Editing a minibinder against a Neisseriales arsenate reductase

Target, arsenate reductase from Neisseriales: MSETVLLYHNPNCSKSRAALEWLQQQPGVAVQTLDYRANPLSEADLRSLLQQLGSPDVRNIMRTGDAAYAELGLDKLELSQDELIAALHQHPVLLQRPIAVYRQRAAIGRPLENIIALFD

Starting minibinder: SMEEIMIRMLDIEIRKVEKPIRMYDRLAKKLDEIEEEDRSGEQQAKFDFYMMMLVKLHTEKQKFRKRRRRAVEELAQQ

Modelled complex:
């Protein structure tokens, strides 16, 4: 059976392009890219991604250094994980990138080695 | 054994590749602190170069790691 790696991809991001390039060199693996800005993840998709990352904290998949994060007040500690998921769904530009999913495990390619480790 | 010698040789090659990987990771991280829209053309070209080098180096490292894994498996079957 062919194996698929899903890459949440932003072609304007150098790290996202590097992840795609490396993944495309892997034999026996088909790479499927998703432009998460054009096709926002649903709240269910975001919860699945957090589970695949093994991360309970939605902030781990957010661009917390982006000005919009602070402007939207998302740094407030009293916000629930459900509220953060809803915010990320409504503001998909805040999703950290790249993120690869392979064999139901996920990694954020910052650094690139994290995505490579999915193939260990 | 031949497998034991091969494993040691591959460990040397892996260490040789890991050093420049750490260097390019540090260089790329510094530029990554600058948003894409705020980088000069020169800064963006450097960042792309560092990322290209990282892809090449990790590709090489993974070739050595795959050969090493096979040698370990062969040794374990003896």
């Amino acid at each position: 059976m062919s194996e698929t790696v899903l890459l949440y991809h932003n072609p304007n991001c150098s790290k996202s392009r590097a992840a795609l390039e490396w993944l495309q060199q892997q034999p026996g693996v088909a790479v499927q890219t998703l432009d998460y800005r054009a096709n926002p993840l649903s709240e269910a998709d975001l919860r699945s991604l957090l589970q695949q990352l093994g991360s309970p904290d939605v902030r781990n998949i957010m661009r917390t250094g982006d000005a919009a994060y602070a402007e939207l007040g998302l740094d407030k500690l009293e916000l629930s994980q459900d509220e953060l998921i809803a915010a990320l769904h409504q503001h998909p530009v805040l999703l950290q990138r790249p993120i690869a999913v392979y064999r139901q495990r996920a990694a954020i390619g910052r650094p690139l080695e994290n995505i490579i480790a999915l193939f260990d | 054994s031949m497998e034991e010698i091969m494993i040691r040789m591959l460990d040397i090659e892996i260490r040789k590749v890991e050093k420049p990987i750490r260097m390019y990771d540090r260089l790329a991280k510094k530029l990554d602190e600058i948003e894409e829209e705020d980088r000069s053309g020169e800064q963006q070209a450097k960042f792309d170069f560092y990322m290209m080098m990282l892809v090449k180096l990790h590709t090489e490292k993974q070739k050595f790691r795959k050969r090493r894994r096979r040698a370990v498996e062969e040794l374990a079957q003896q």

All structures and binding effects described here came from computer prediction, not from measurement.

1. Tyrosine in place of the binder's Glu35, glutamate in place of Gln44 and proline in place of Val55 were predicted to weaken binding greatly. No reliable complex emerged. In the starting design, Glu35 had formed a salt bridge with target Arg63, Gln44 had hydrogen-bonded to Ser14, and Val55 had rested against Ala18, Glu21 and Trp22. Proline probably disrupted the binder's second helix, though this trial could not separate the edits.

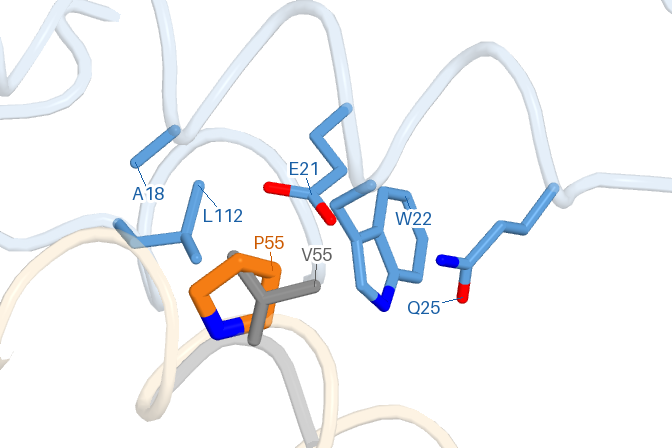
Proline in place of Val55 near target Ala18, Glu21 and Trp22, with the old side chain gray, the new one orange and target residues blue. Only one of the repeated predictions is pictured each time, with dashes for its possible hydrogen bonds; the discussion ignores those that don't recur across predictions.

2. With methionine in place of Glu36, glutamate in place of Met51 and methionine in place of Arg67, the design ranked far worse than its parent, the best design so far. Its placement on the target was uncertain. Glu36, in the binder's loop, had touched target Cys13 and paired with Arg97, while Met51, in the second helix, had covered Ser14, Lys15 and Ala18. Arg67 had no lasting contact, making the other edits likelier causes.

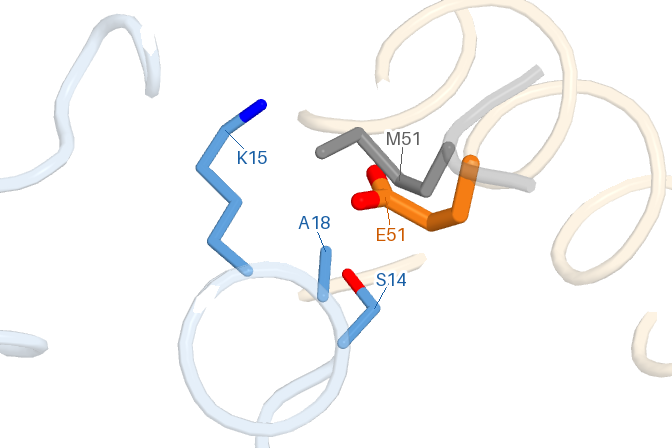
Glutamate in place of Met51, with target Ser14, Lys15 and Ala18.

3. Valine in place of Thr59, in the second helix, improved predicted binding, and this design became the parent. Threonine had hydrogen-bonded to target Gln25, whereas the similarly shaped but nonpolar valine simply lay against it. Binder Gln62 also gained contact with Trp22, although Asp32 lost its salt bridge to Arg110. An exposed hydrogen bond competes with water, so trading it for a close fit may have been favorable.

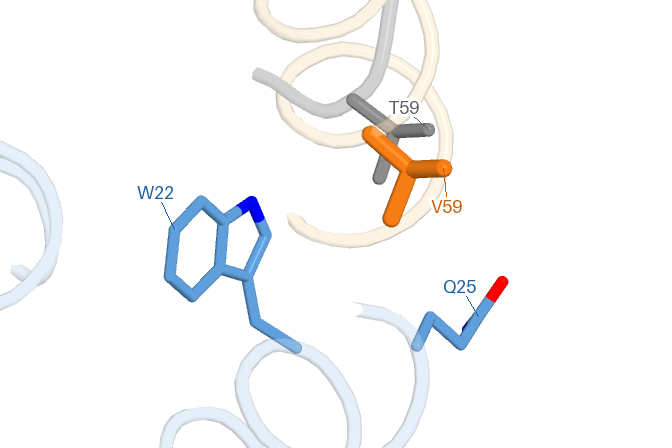
Valine in place of Thr59, with target Trp22 and Gln25.

4. Glutamate in place of Met51, this time alone, was predicted to be very harmful. Methionine had lain against target Lys15 and Ala18, and without it the binder found no dependable position. Alanine and the hydrocarbon stem of lysine offer a nonpolar surface, where a carboxylate would probably shed water at a high cost. This edit could have been enough to explain trial 2.

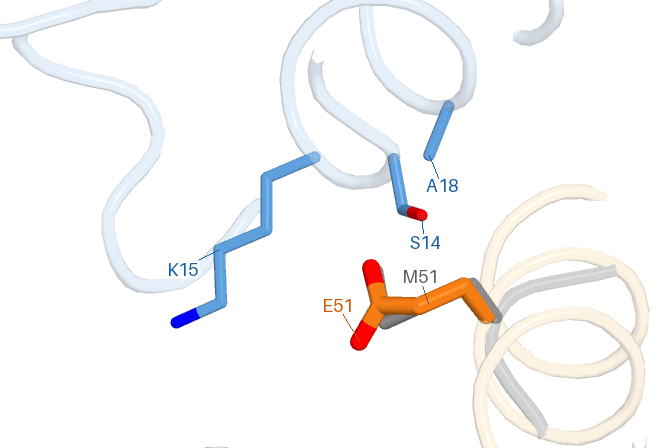
Glutamate in place of Met51, overlaid on the earlier design's pose, with target Ser14, Lys15 and Ala18.

5. Glutamine in place of Arg65 was inferior by the score. Arginine, late in the second helix, had formed a salt bridge with target Asp120, and the shorter, neutral glutamine made no stable contact. Binder Gln62 also left Trp22 and hydrogen-bonded to Gln26. Losing the charge pair plausibly hurt this parent, despite a restored bridge between binder Asp32 and target Arg110.

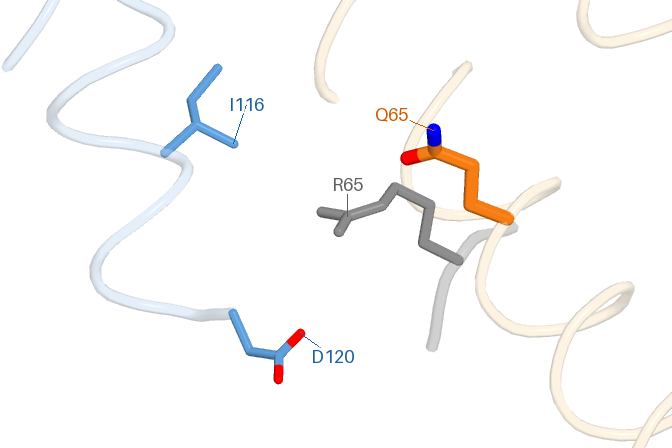
Glutamine in place of Arg65, with target Ile116 and Asp120.

6. Alanine in place of Glu36, valine in place of Asp48 and asparagine in place of Lys66 sharply reduced predicted binding. The complex could not be modelled with confidence. Glu36 and Asp48 had both hydrogen-bonded to target Ser14, and Asp48 had also paired with Arg17, while Lys66 had only grazed Gln26 and Pro27. Removing both acids may have stripped this polar site of partners, but no edit was isolated.

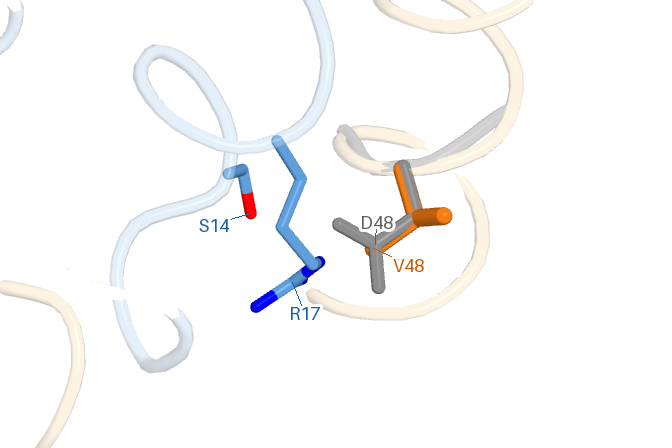
Valine in place of Asp48, overlaid on the earlier design's pose, with target Ser14 and Arg17.

7. Tryptophan in place of Gln62 left predicted binding essentially unchanged, so the parent was kept. Glutamine, in the second helix, had touched target Trp22. The large indole retained that contact, reached Ile116, Phe119 and Asp120, and hydrogen-bonded to Gln26. There was evidently room for a ring, but a wider footprint did not bring a better rank, and the contacts did not reveal why.

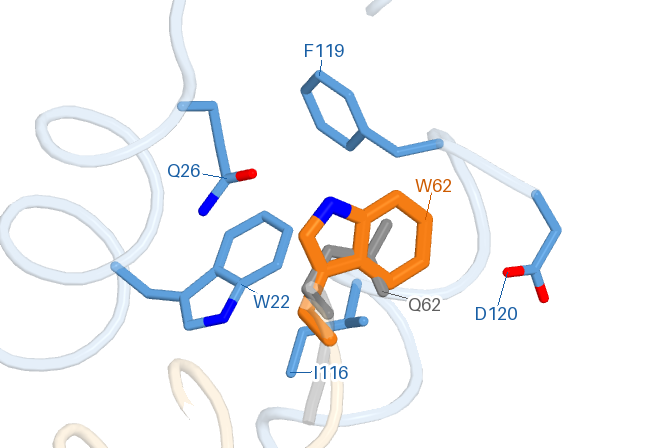
Tryptophan in place of Gln62, with target Trp22, Gln26, Ile116, Phe119 and Asp120.

8. The design with tyrosine in place of Met51 ranked worse. Tyrosine met target Lys15 and Ala18 just as methionine had, but binder Phe47, one helical turn away, lost its contact with Lys15. A rigid ring may have crowded its neighbor where flexible methionine could adapt.

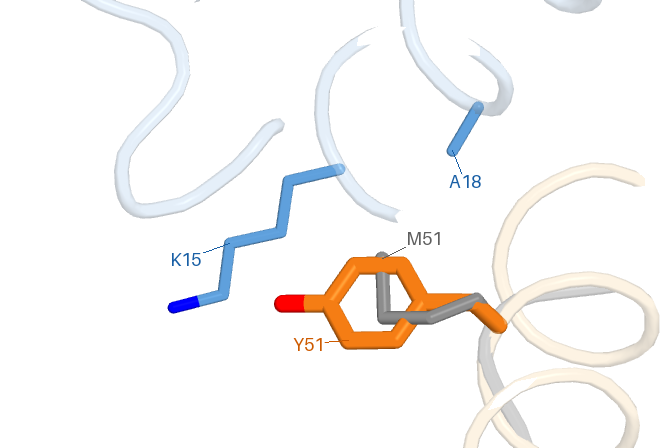
Tyrosine in place of Met51, with target Lys15 and Ala18.

9. Asparagine in place of Asp32, glutamine in place of Arg65 and phenylalanine in place of Lys66 were together far inferior by the score. No trustworthy binding arrangement was found. Asp32, in the first helix, had formed a salt bridge with target Lys15, and Arg65 another with Asp120, while Lys66 had been marginal. The drop exceeded that in trial 5, suggesting an added cost from neutralizing Asp32, introducing phenylalanine, or both.

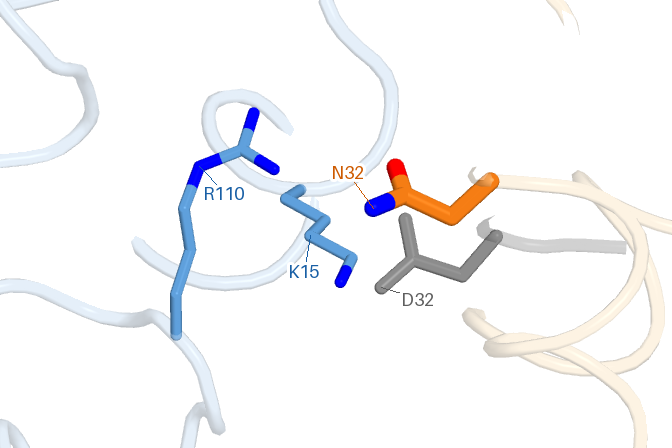
Asparagine in place of Asp32, with target Lys15 and Arg110.

10. Lysine in place of Val59 was predicted to weaken binding substantially. Valine had fitted against target Gln25, but lysine only brushed Gln25 and Trp22, and binder Gln62 lost the Trp22 contact gained in trial 3. The long, charged chain found no acidic partner. Taken with the threonine result, this suggested a site suited to a compact, nonpolar residue.

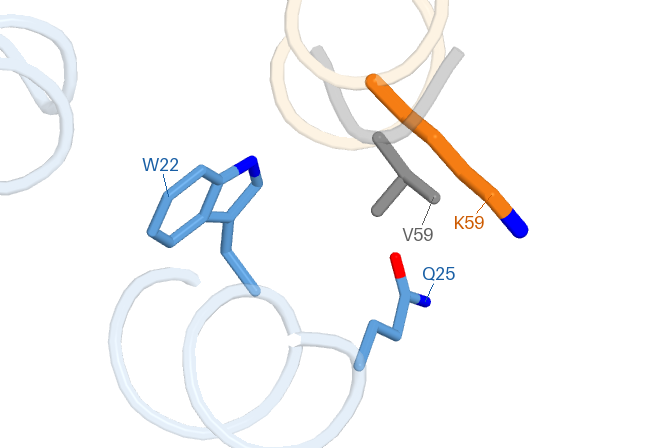
Lysine in place of Val59, with target Trp22 and Gln25.

11. Predicted binding fell steeply with threonine in place of Asp25, tyrosine in place of Asp48 and glutamate in place of Val55. The binder could not be placed reliably. Asp25 had sat unfavorably near target Glu113, but Asp48 had engaged Ser14 and Arg17, and Val55 had nestled against Ala18, Glu21 and Trp22. Losing the Asp48 bonds or bringing an acid beside Glu21 could each have outweighed any relief at position 25.

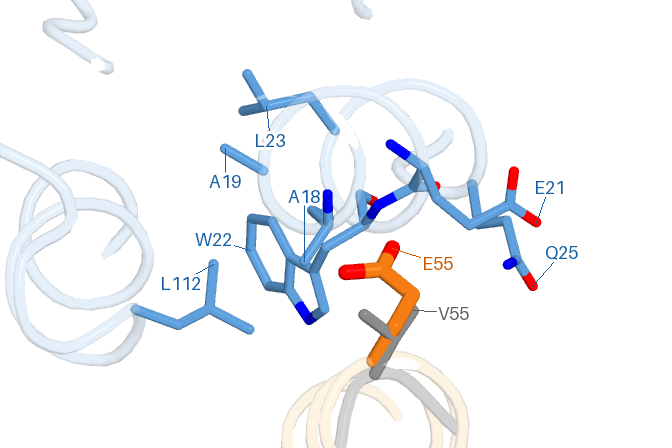
Glutamate in place of Val55, overlaid on the earlier design's pose, with target residues including Ala18, Glu21 and Trp22.

12. Methionine in place of Phe47 was superior by the score and was carried forward. Phenylalanine, in the second helix, had lain against target Ser14 and Lys15, whereas methionine only skimmed Ser14. Binder Asp32 regained contacts with Lys15 and Arg110, and Asp25 no longer sat close to Glu113. A slimmer side chain may have let the helices settle better, but Asp32 made the same gains in trial 10, so the contacts were an incomplete explanation.

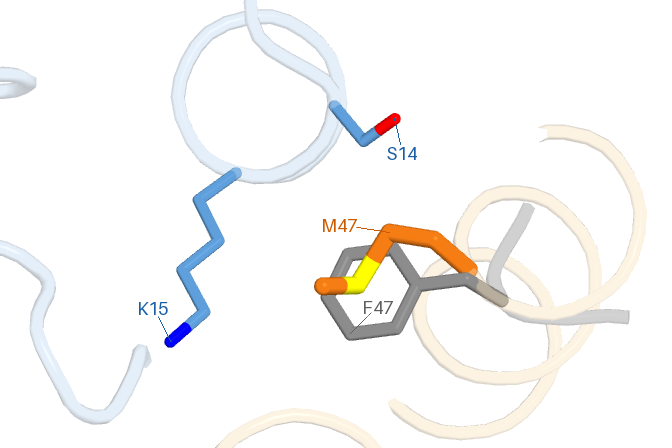
Methionine in place of Phe47, with target Ser14 and Lys15.

13. Glutamate in place of Met51, now in the new parent, reduced predicted binding. Methionine had covered target Ser14, Lys15 and Ala18. Glutamate kept the first two and formed a salt bridge with Lys15, but it lost Ala18, and binder Asp32 lost its own bridge to Lys15. The penalty was smaller than in trial 4, yet the edit seemed merely to exchange one charge pair for another while sacrificing nonpolar contact.

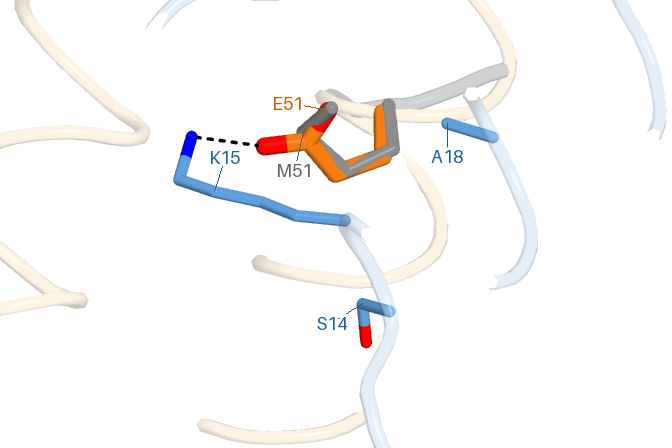
Glutamate in place of Met51, with target Ser14, Lys15 and Ala18.

14. Aspartate in place of Glu36 was predicted to be harmless but offered no advantage, and it was not kept. The shorter acid preserved the salt bridge with target Arg97 and added contact with Cys13, while binder Asp25 again lay near Glu113. The loop apparently accommodated either length of acid.

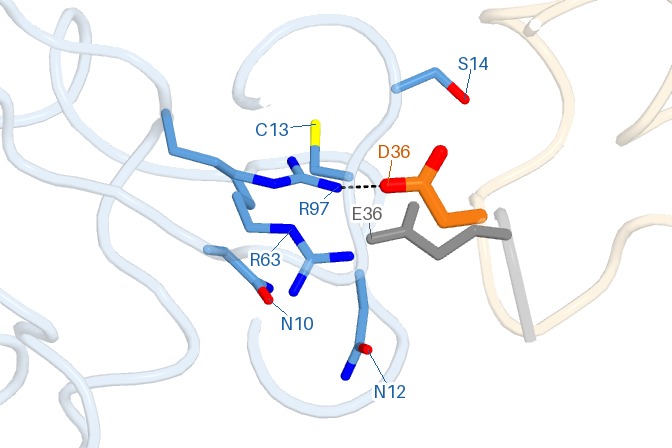
Aspartate in place of Glu36, with target residues including Cys13 and Arg97.

15. Asparagine in place of Asp25, methionine in place of Glu36 and alanine in place of Gln77 were predicted to strengthen binding, and all three entered the parent. Asp25 had only grazed target Pro111, whereas Asn25 hydrogen-bonded to Glu113, an acid that aspartate would tend to repel. Met36 gave up the Arg97 salt bridge and lay against Asn12 and Cys13. Position 77 had no stable contact before or after. Binder His58 also gained a hydrogen bond to Glu113 as Lys61 lost its bridge there. Removing an acid near Glu113 and filling space near Cys13 were both plausible benefits, but neither was tested alone.

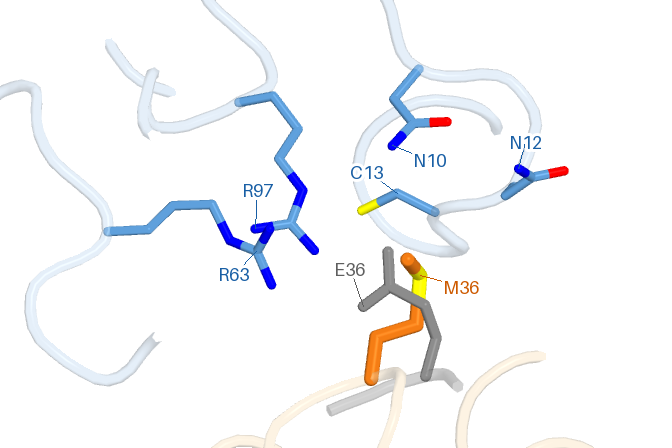
Methionine in place of Glu36, with target residues including Asn12, Cys13 and Arg97.

16. Phenylalanine in place of Met51 was predicted to be harmful. The ring kept methionine's contacts with target Lys15 and Ala18 but lost Ser14. Binder Met47 also left Lys15, and Gln62 lost its hydrogen bond to Gln26. As with tyrosine, the residue at position 47 lost its hold, suggesting that shape mattered here as well as nonpolar character.

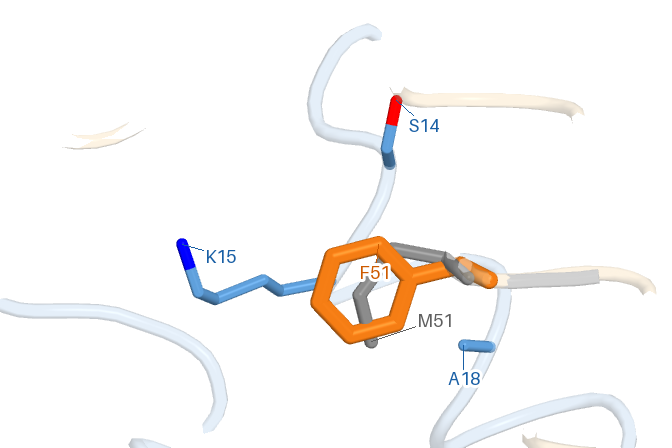
Phenylalanine in place of Met51, with target Lys15, Ala18 and Ser14.

17. With leucine in place of Lys46, the design ranked about level with the parent, which was retained. Neither side chain made a lasting contact with the target, so this position in the second helix probably had little bearing on the interface.

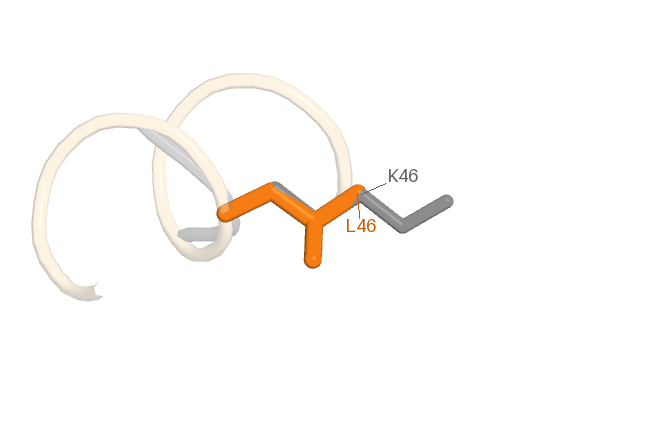
Leucine in place of Lys46, with no target residue close enough to be drawn.

18. Serine in place of Arg65 made no appreciable difference to predicted binding and was not adopted. In this parent, arginine reached target Asp120 only marginally, and serine made no stable contact. The salt bridge present before trial 5 had already faded, which probably explained why replacing arginine cost so little here.

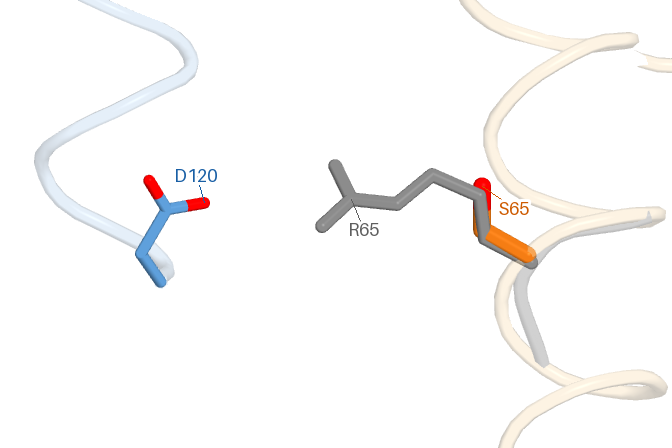
Serine in place of Arg65, with target Asp120.

The best design overall came from trial 15 and carried Asn25, Met36, Met47, Val59 and Ala77. It ranked far better than the starting design, and its interface was predicted with confidence.

Final minibinder: SMEEIMIRMLDIEIRKVEKPIRMYNRLAKKLDEIEMEDRSGEQQAKMDFYMMMLVKLHVEKQKFRKRRRRAVEELAAQ

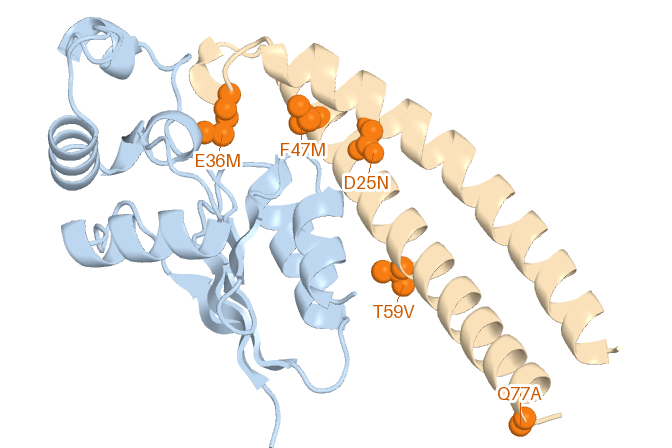
The final complex, with the target pale blue, the binder pale orange and side chains that differ from the start shown as orange spheres.

The predictions favored a nonpolar, non-aromatic strip along the binder's second helix: Met47 and Met51 over target Lys15, with Met51 also covering Ser14 and Ala18; Val55 against Ala18, Glu21 and Trp22; and Val59 near Gln25, although that contact was not steady in the final model. They disfavored an acid or a ring at position 51, phenylalanine at 47 and lysine at 59. Proline and glutamate at 55 appeared only in poorly ranked combinations.

Around that strip, the favored designs matched the target's polar groups. Binder Asp32 paired with Lys15 and Arg110, Asp48 with Arg17, and Glu35 and Glu37 with Arg63, while Gln44 and Asp48 hydrogen-bonded to Ser14. Edits at 32, 35, 44 and 48 came only in groups, so their individual importance remained uncertain. The best prediction also offered hydrogen-bond donors, Asn25 and His58, to target Glu113 and placed Met36 against Asn12 and Cys13. Extra bulk at 62 and leucine at 46 brought no predicted gain, and Arg65 appeared worth keeping only while it paired with Asp120.